A histidine flanked by acidic and basic side chains marks the helical site addressed here, on a DUF4167 domain-containing protein from Pseudomonadota. The binder was a 122-residue nanobody, numbered sequentially along its chain. Every structure and outcome below was computed, not measured.

Target sequence: NFNRKGGNPLTRTYDSSGPDVKIRGTAQHIAEKYAALARDAQSSGDRVMAENYLQHAEHYNRIIASAQAQMQERFQRDNRG

Starting nanobody: QVQLVESGGGLVQAGGSLRLSCAASGSISRIFAMGWYRQAPGKQRELVAVIYSSGSTNYADSVEGRSTISSDNAKNTVYLQLSSLKPEDTAVYYCNAEKLSAPYVSDVDNYWGQGTQVTVSS

The predicted pose of the binder on its target:
Amino acid sequence: NFNRKGGNPLTRTYDSSGPDVKIRGTAQHIAEKYAALARDAQSSGDRVMAENYLQHAEHYNRIIASAQAQMQERFQRDNRG
Amino acid sequence: QVQLVESGGGLVQAGGSLRLSCAASGSISRIFAMGWYRQAPGKQRELVAVIYSSGSTNYADSVEGRSTISSDNAKNTVYLQLSSLKPEDTAVYYCNAEKLSAPYVSDVDNYWGQGTQVTVSS
């Protein structure tokens, strides 16, 4: 298949393979699910698993932050007369 | 083990507003997302809005700017405010809750309400 470059990183669907889990969705959905798994692991006293889930959530939070920063830069550039 | 009860649907004129409510009861711990989907006759069920336990939200393009999802955690209730309603918003609106099935798995139990009809007349 011929793949087009680009796509909006905030609406794109990702596949994540975490420790003993597979999660599919937008970056936001995946990050939120890993955050929920981490809270659950923390409540159970499993700090190692909680940290692993948080590292996975952070990956998707970085995707979100990068896309937001790019959108902000483009907005400011477009506003220069 | 999660019961969802929707209310607030009805018949409204185009340009009008409605507030939908969804009360959750039962085993509601580990719910990480609640939201609204809708299904018009002959169409697939589609996302309208979702609110995560973090407070973050996401909206379908078709309702962005005309809808607000919010939660009242003390009542375990999620609200969808719809405004500037159009005939194409006519559908059965379903409440959904996503609950983690068990510790350390990403499997999700999805719970659905019975639906509430929203009809928007011209």

Initially, the binder's CDR1 and CDR2 loops covered the target helix from Q28 to D40, including the histidine, H29, while CDR3 met the same helix and reached beyond it. Each candidate was built on, and compared with, the best design so far, called the parent sequence. All swaps were in the binder.

## Candidate 1

The first swaps were S53->F/Y104->Q/D107->G. In CDR2, S53 had hydrogen-bonded to target R39. In CDR3, Y104 had packed against target A41, D46 and M49 and hydrogen-bonded to D46, while D107 had no stable contact. Predicted affinity rose greatly, and this became the parent sequence.

F53 rested against R39, whereas Q104 and G107 made no lasting contact. The pose shifted: binder S106 lost its backbone hydrogen bond to target K33, binder F32 gained packing on target E32, and binder E98 formed a hydrogen bond to H29 and a salt bridge to K33. The gain plausibly came from this reseating, though no single swap could be credited.

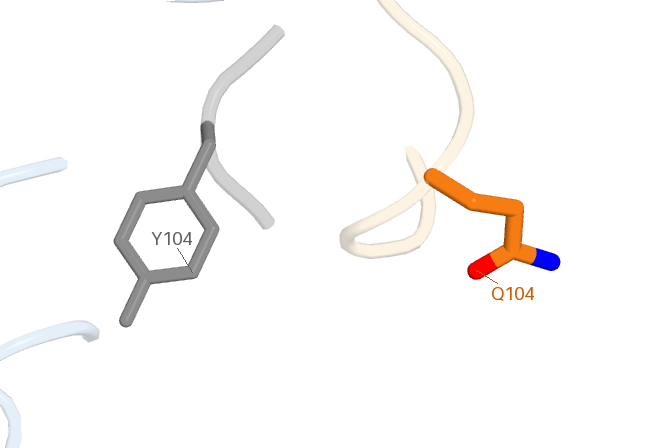
Y104->Q, with the old binder laid onto the new pose and no target residue close enough to draw; close-ups show old side chains in gray, new ones in orange and target residues in blue. Dashes in these pictures mark polar contacts in a single prediction; only those that persist from model to model count as bonds in the text.

## Candidate 2

E98->Y/V108->T changed two CDR3 residues, of which E98 had bonded to target H29 and K33 and V108 had no regular partner. For predicted binding, the pair was strongly detrimental. No reliable pose emerged, possibly because tyrosine cannot supply the negative charge that paired with K33.

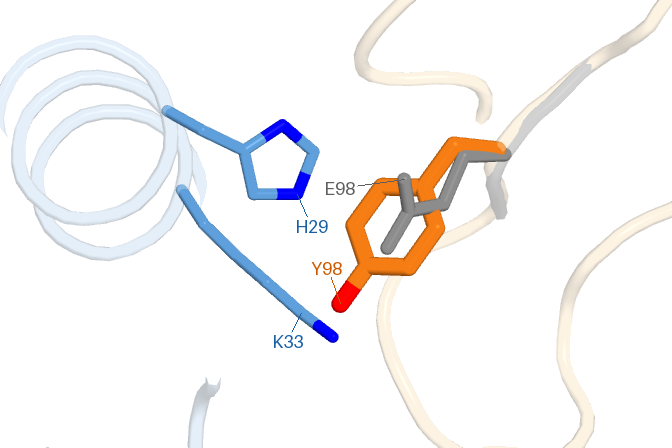
E98->Y laid onto the parent pose, beside target H29 and K33.

## Candidate 3

R30->E/F32->G/T57->D replaced R30, which formed a salt bridge with target D40; F32, which lay across target H29, E32, K33 and A36; and T57, which had a backbone hydrogen bond with target Q28. Modelled target engagement was sharply reduced, and the binder could not be placed with confidence. Glutamate would be expected to repel D40, and glycine leaves no side chain to cover the helix, but their effects were not separated.

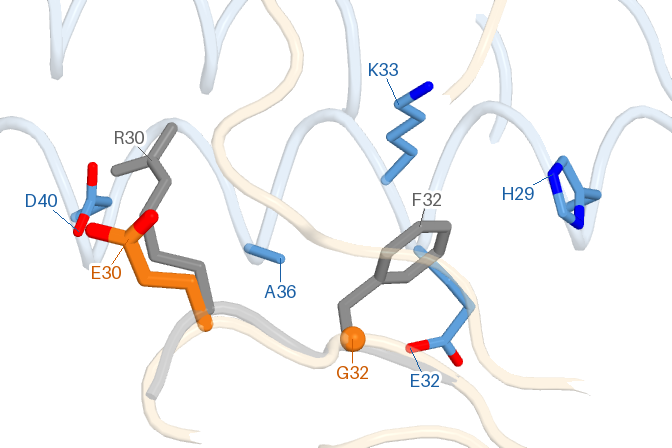
F32->G and R30->E laid onto the parent pose, with target H29, E32, K33, A36 and D40.

## Candidate 4

In F53->L/S54->D, the outgoing CDR2 residues had packed on target R39 and hydrogen-bonded to target E32, respectively. Predicted affinity was far lower, with no dependable pose. Aspartate would have put a negative charge beside E32, a likely source of repulsion.

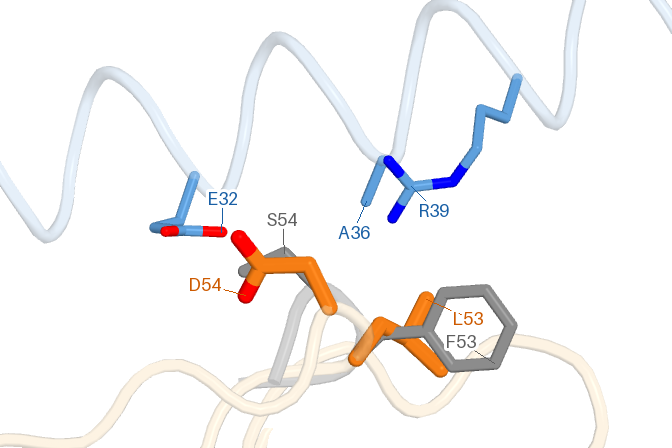
F53->L and S54->D laid onto the parent pose, near target E32, A36 and R39.

## Candidate 5

S56->D/E98->Q altered a CDR2 serine hydrogen-bonded to target E32 and the glutamate engaging target H29 and K33. The combination was highly unfavorable for computed binding and left the pose uncertain. Both swaps plausibly worsened the charge match, one adding an acid near E32 and the other removing one from K33.

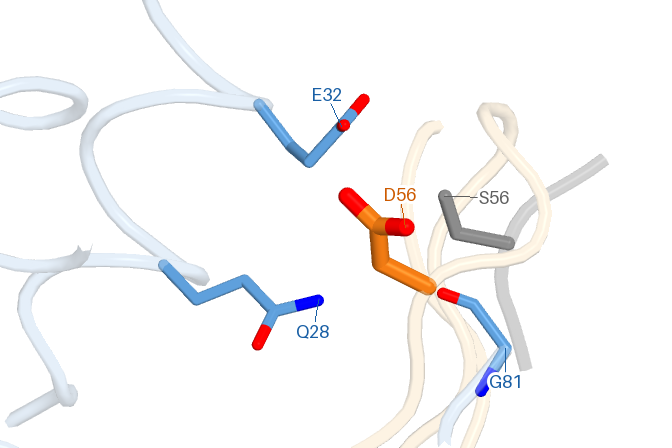
S56->D with target Q28, E32 and G81.

## Candidate 6

T57->I/S106->Q changed T57, with its backbone bond to target Q28, and CDR3 residue S106, which now had no persistent contact. Modelled engagement was comparable to that of the parent sequence, which was kept. I57 only grazed Q28, and Q106 brushed target V21 and K22, suggesting that both positions were peripheral.

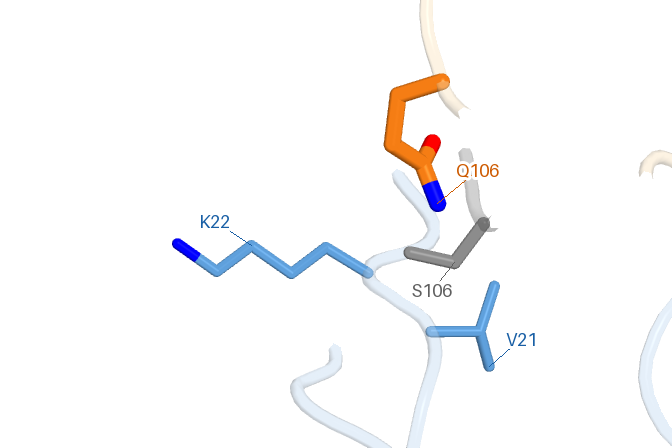
S106->Q near target V21 and K22, with the old binder laid onto the new pose.

## Candidate 7

S54->W/S106->N replaced one serine that bonded to target E32 and another with no fixed partner. Predicted affinity dropped steeply, and no credible pose was found. Tryptophan may have been too large for a position where a small hydroxyl had met the carboxylate.

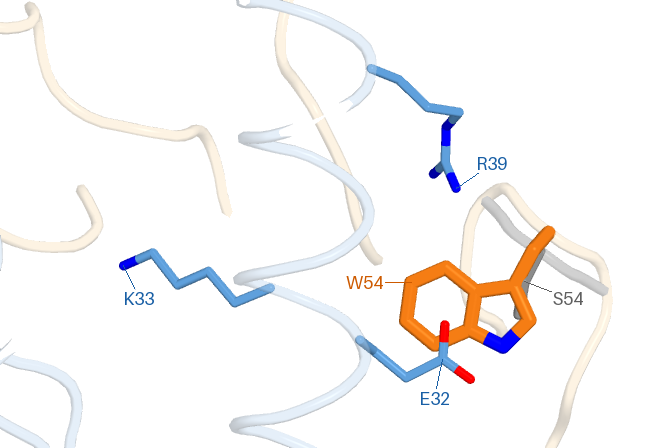
S54->W laid onto the parent pose, with target E32, K33 and R39.

## Candidate 8

F32->L/S56->N exchanged the CDR1 ring lying on the target helix and the serine bonded to target E32. For expected binding, this was very damaging, and the pose was unresolved. Although both swaps were conservative, leucine lacks the flat aromatic face and asparagine holds its polar group farther out, so either could have spoiled a close fit.

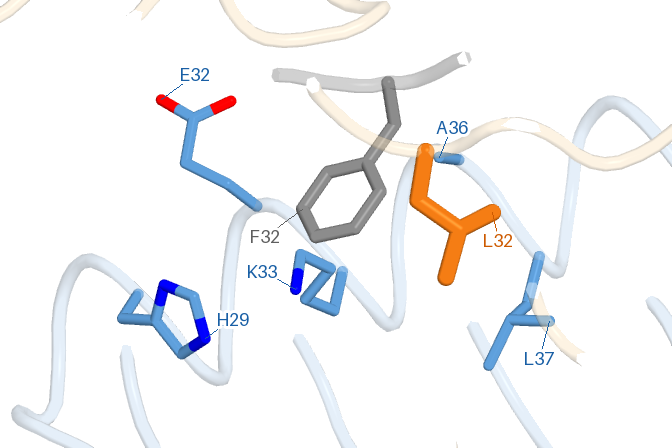
F32->L with target H29, E32, K33, A36 and L37.

## Candidate 9

F32->L/S106->M/G107->W changed the same helix-packing ring along with two CDR3 residues lacking stable contacts. Computed engagement was much weaker, again without a trustworthy pose. The recurrence with leucine pointed toward position 32, although the added CDR3 bulk could also have interfered.

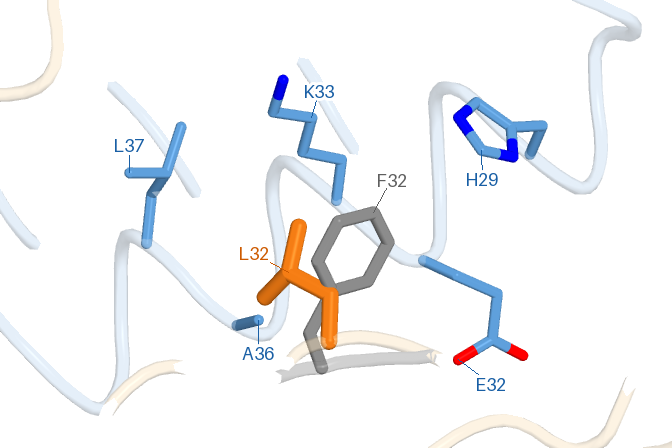
F32->L laid onto the parent pose, beside target H29, E32, K33, A36 and L37.

## Candidate 10

I28->V/F53->S shortened a CDR1 residue with no consistent contact and restored serine where phenylalanine had packed on target R39. Predicted affinity was raised, and this became the parent sequence.

V28 remained without a partner and S53 only skimmed R39, so the contacts did not explain the gain. The result did suggest that F53 had not been needed for the first candidate's improvement.

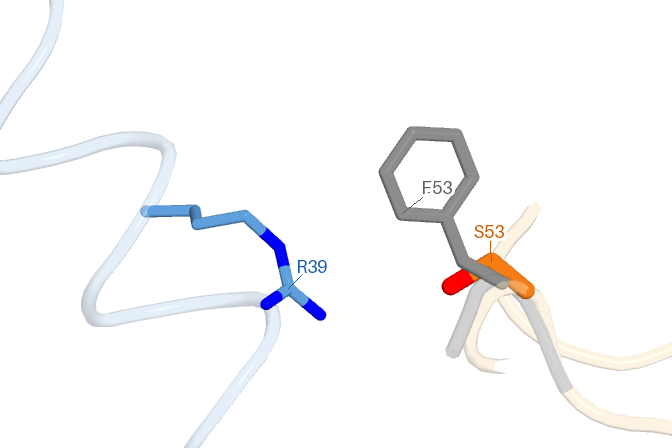
F53->S beside target R39.

## Candidate 11

F32->W/S56->Q/E98->Q altered the ring over target H29, E32, K33 and A36, the serine bonded to E32, and the glutamate bonded to H29 and K33. The set was severely detrimental to predicted binding and gave no convincing pose. A larger ring, a longer polar side chain and a lost charge could each have contributed.

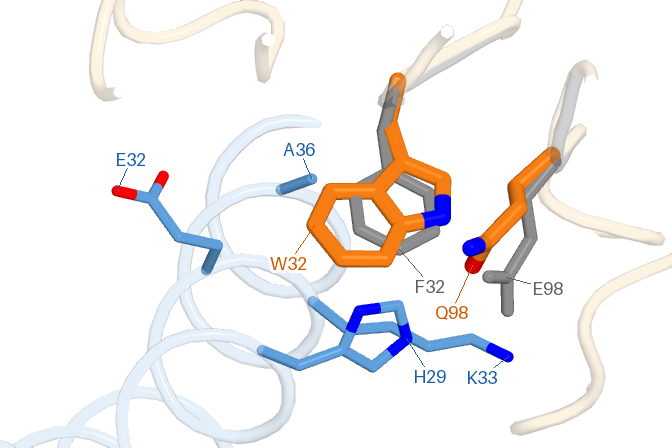
F32->W and E98->Q laid onto the parent pose, with target H29, E32, K33 and A36.

## Candidate 12

K99->L/P103->A changed two CDR3 residues, the first without a stable contact and the second in slight contact with target D20. Modelled engagement was essentially unchanged, and the parent sequence stayed. L99 found no partner and A103 still only brushed D20, consistent with neither side chain contributing much.

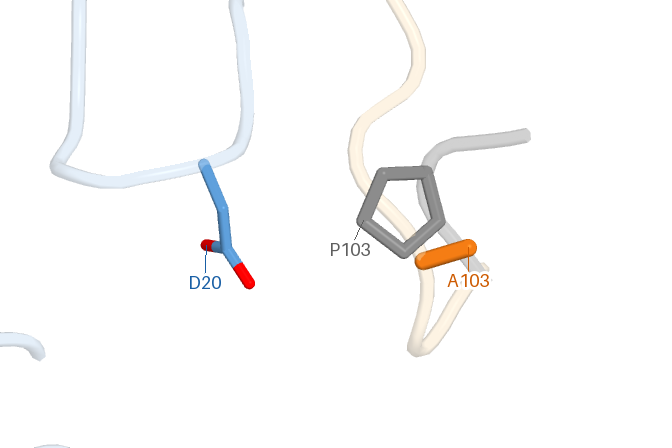
P103->A near target D20.

## Candidate 13

F32->Y/N58->S added a hydroxyl to the ring on the target helix and shortened a CDR2 residue that grazed target Q28. Predicted affinity was lowered.

Y32 hydrogen-bonded to target H29 and packed on H29, K33 and A36, but no longer on E32, while S58 still grazed Q28. The hydroxyl may have displaced the ring; in any case, the new hydrogen bond brought no net benefit.

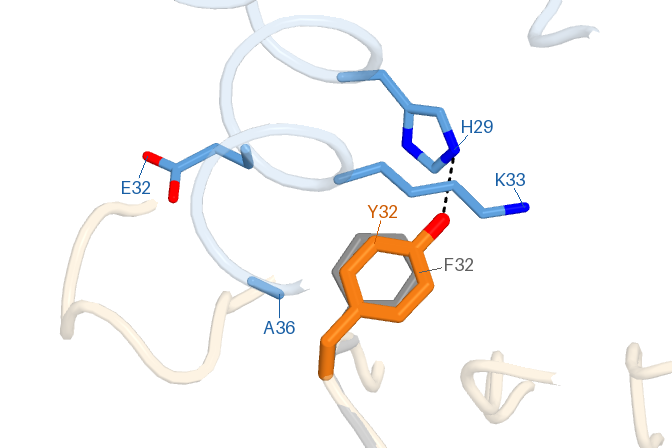
F32->Y with target H29, E32, K33 and A36.

## Candidate 14

Y52->F/N58->Q changed two CDR2 residues. Y52 had packed on target Q28, H29 and E32 and hydrogen-bonded to H29, and N58 had lightly touched Q28. For computed binding, the pair was strongly unfavorable.

F52 kept the packing but lost the hydrogen bond, and Q58 packed against and hydrogen-bonded to target T26. The pose shifted, and binder F32 lost its packing on target E32. The missing hydroxyl may have loosened the hold on H29, or Q58 may have pulled the binder aside.

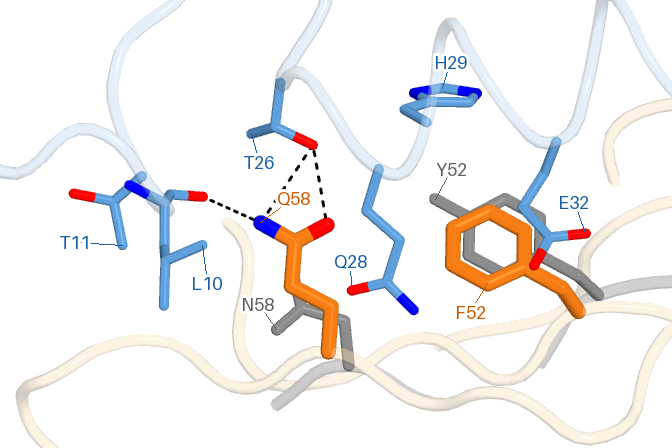
Y52->F and N58->Q with target T26, Q28, H29 and E32 among the residues drawn.

## Candidate 15

S56->Q/D109->T replaced the serine bonded to target E32 and a CDR3 aspartate that formed a salt bridge with target K33. Modelled engagement was greatly reduced. Q56 merely packed on E32, and T109 had no lasting contact. Binder R30 gained packing on target D40, which apparently did not offset the lost polar interactions.

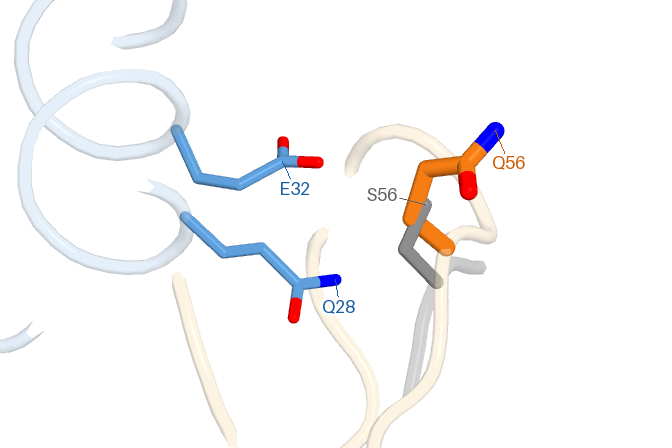
S56->Q with target Q28 and E32.

## Candidate 16

E98->N/L100->P/G107->S changed three CDR3 residues: E98, bonded to target H29 and K33; L100, packed against target K33, A36 and L37; and G107, with no regular contact. Predicted affinity fell sharply, and no pose could be assigned reliably. Asparagine removed the charge, while proline probably reduced nonpolar packing and may have distorted the loop.

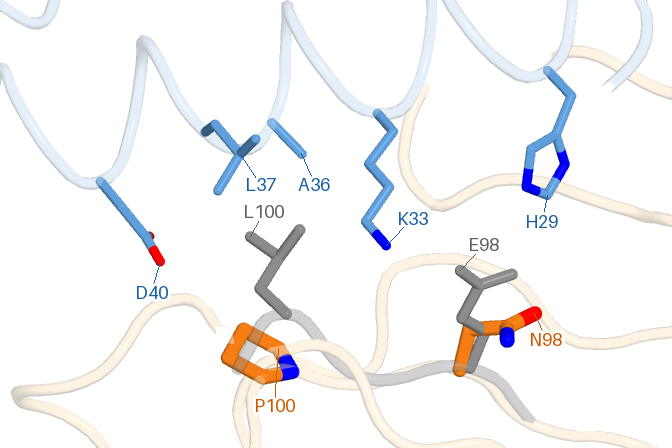
L100->P and E98->N laid onto the parent pose, with target H29, K33, A36, L37 and D40.

## Candidate 17

T57->P/E98->K/P103->H altered the residue with a backbone bond to target Q28, the acid facing target H29 and K33, and the proline grazing target D20. The swaps were very harmful to expected binding.

The binder adopted a different pose, in which K98 formed a salt bridge with target D40 and a hydrogen bond with S44, H103 made a backbone hydrogen bond with K33, and P57 had no stable contact. Repulsion between K98 and K33 may have disfavored the earlier arrangement.

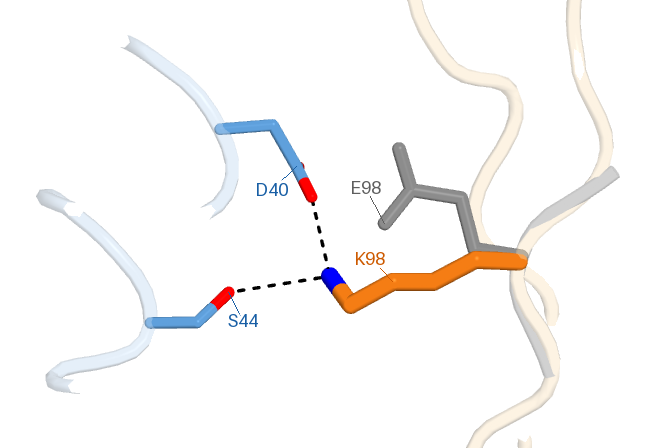
E98->K with target D40 and S44, the old binder laid onto the new pose.

## Candidate 18

S54->A/L100->M/P103->L replaced a serine bonded to target E32, the leucine on target K33, A36 and L37, and the proline near target D20. Computed engagement was far poorer.

A54 only brushed target E32 and R39, M100 packed on A36, L37 and D40 but not K33, and L103 had no persistent contact. Binder N58 gained packing on target Q28. Loss of the serine hydroxyl and the displaced packing at position 100 were both plausible causes.

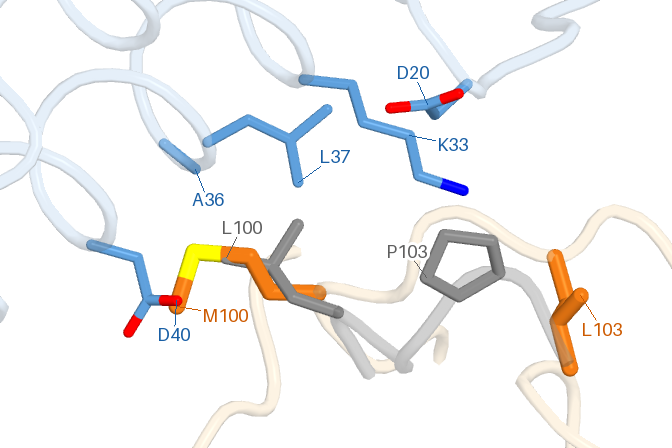
L100->M and P103->L with target D20, K33, A36, L37 and D40.

## Final design and site preferences

Candidate 10 was the best overall, differing from the start by I28->V/Y104->Q/D107->G. Its predicted binding was far better than that of the starting nanobody, and its interface was modelled with moderate confidence. None of the three changed residues made a steady target contact, so their influence was presumably indirect.

Final nanobody: QVQLVESGGGLVQAGGSLRLSCAASGSVSRIFAMGWYRQAPGKQRELVAVIYSSGSTNYADSVEGRSTISSDNAKNTVYLQLSSLKPEDTAVYYCNAEKLSAPQVSGVDNYWGQGTQVTVSS

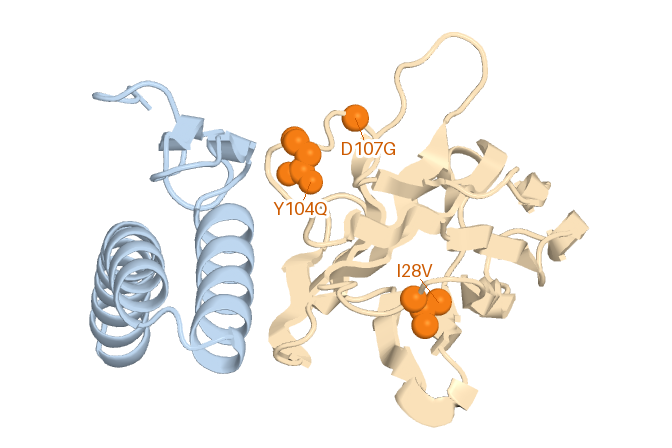
The final complex, with the target in pale blue, the binder in pale orange and side chains that differ from the start as orange spheres.

Because swaps were always combined, preferences at single positions remain inferences. The predictions favored a binder that matched the charges along the target helix: acids at binder positions 98 and 109 for K33, arginine at 30 for D40, and small serine hydroxyls at 54 and 56 for E32. Target H29 was best served by hydrogen bonds from binder Y52 and E98, and the nonpolar surface around target A36 by phenylalanine at binder position 32 and leucine at 100. Binder positions 57, 99, 103 and 106 each tolerated at least one swap.

The predictions disfavored acids or larger side chains facing target E32, loss of the negative charges near K33, removal of the hydroxyl from binder Y52, and replacement of binder F32 or L100, even by similar residues.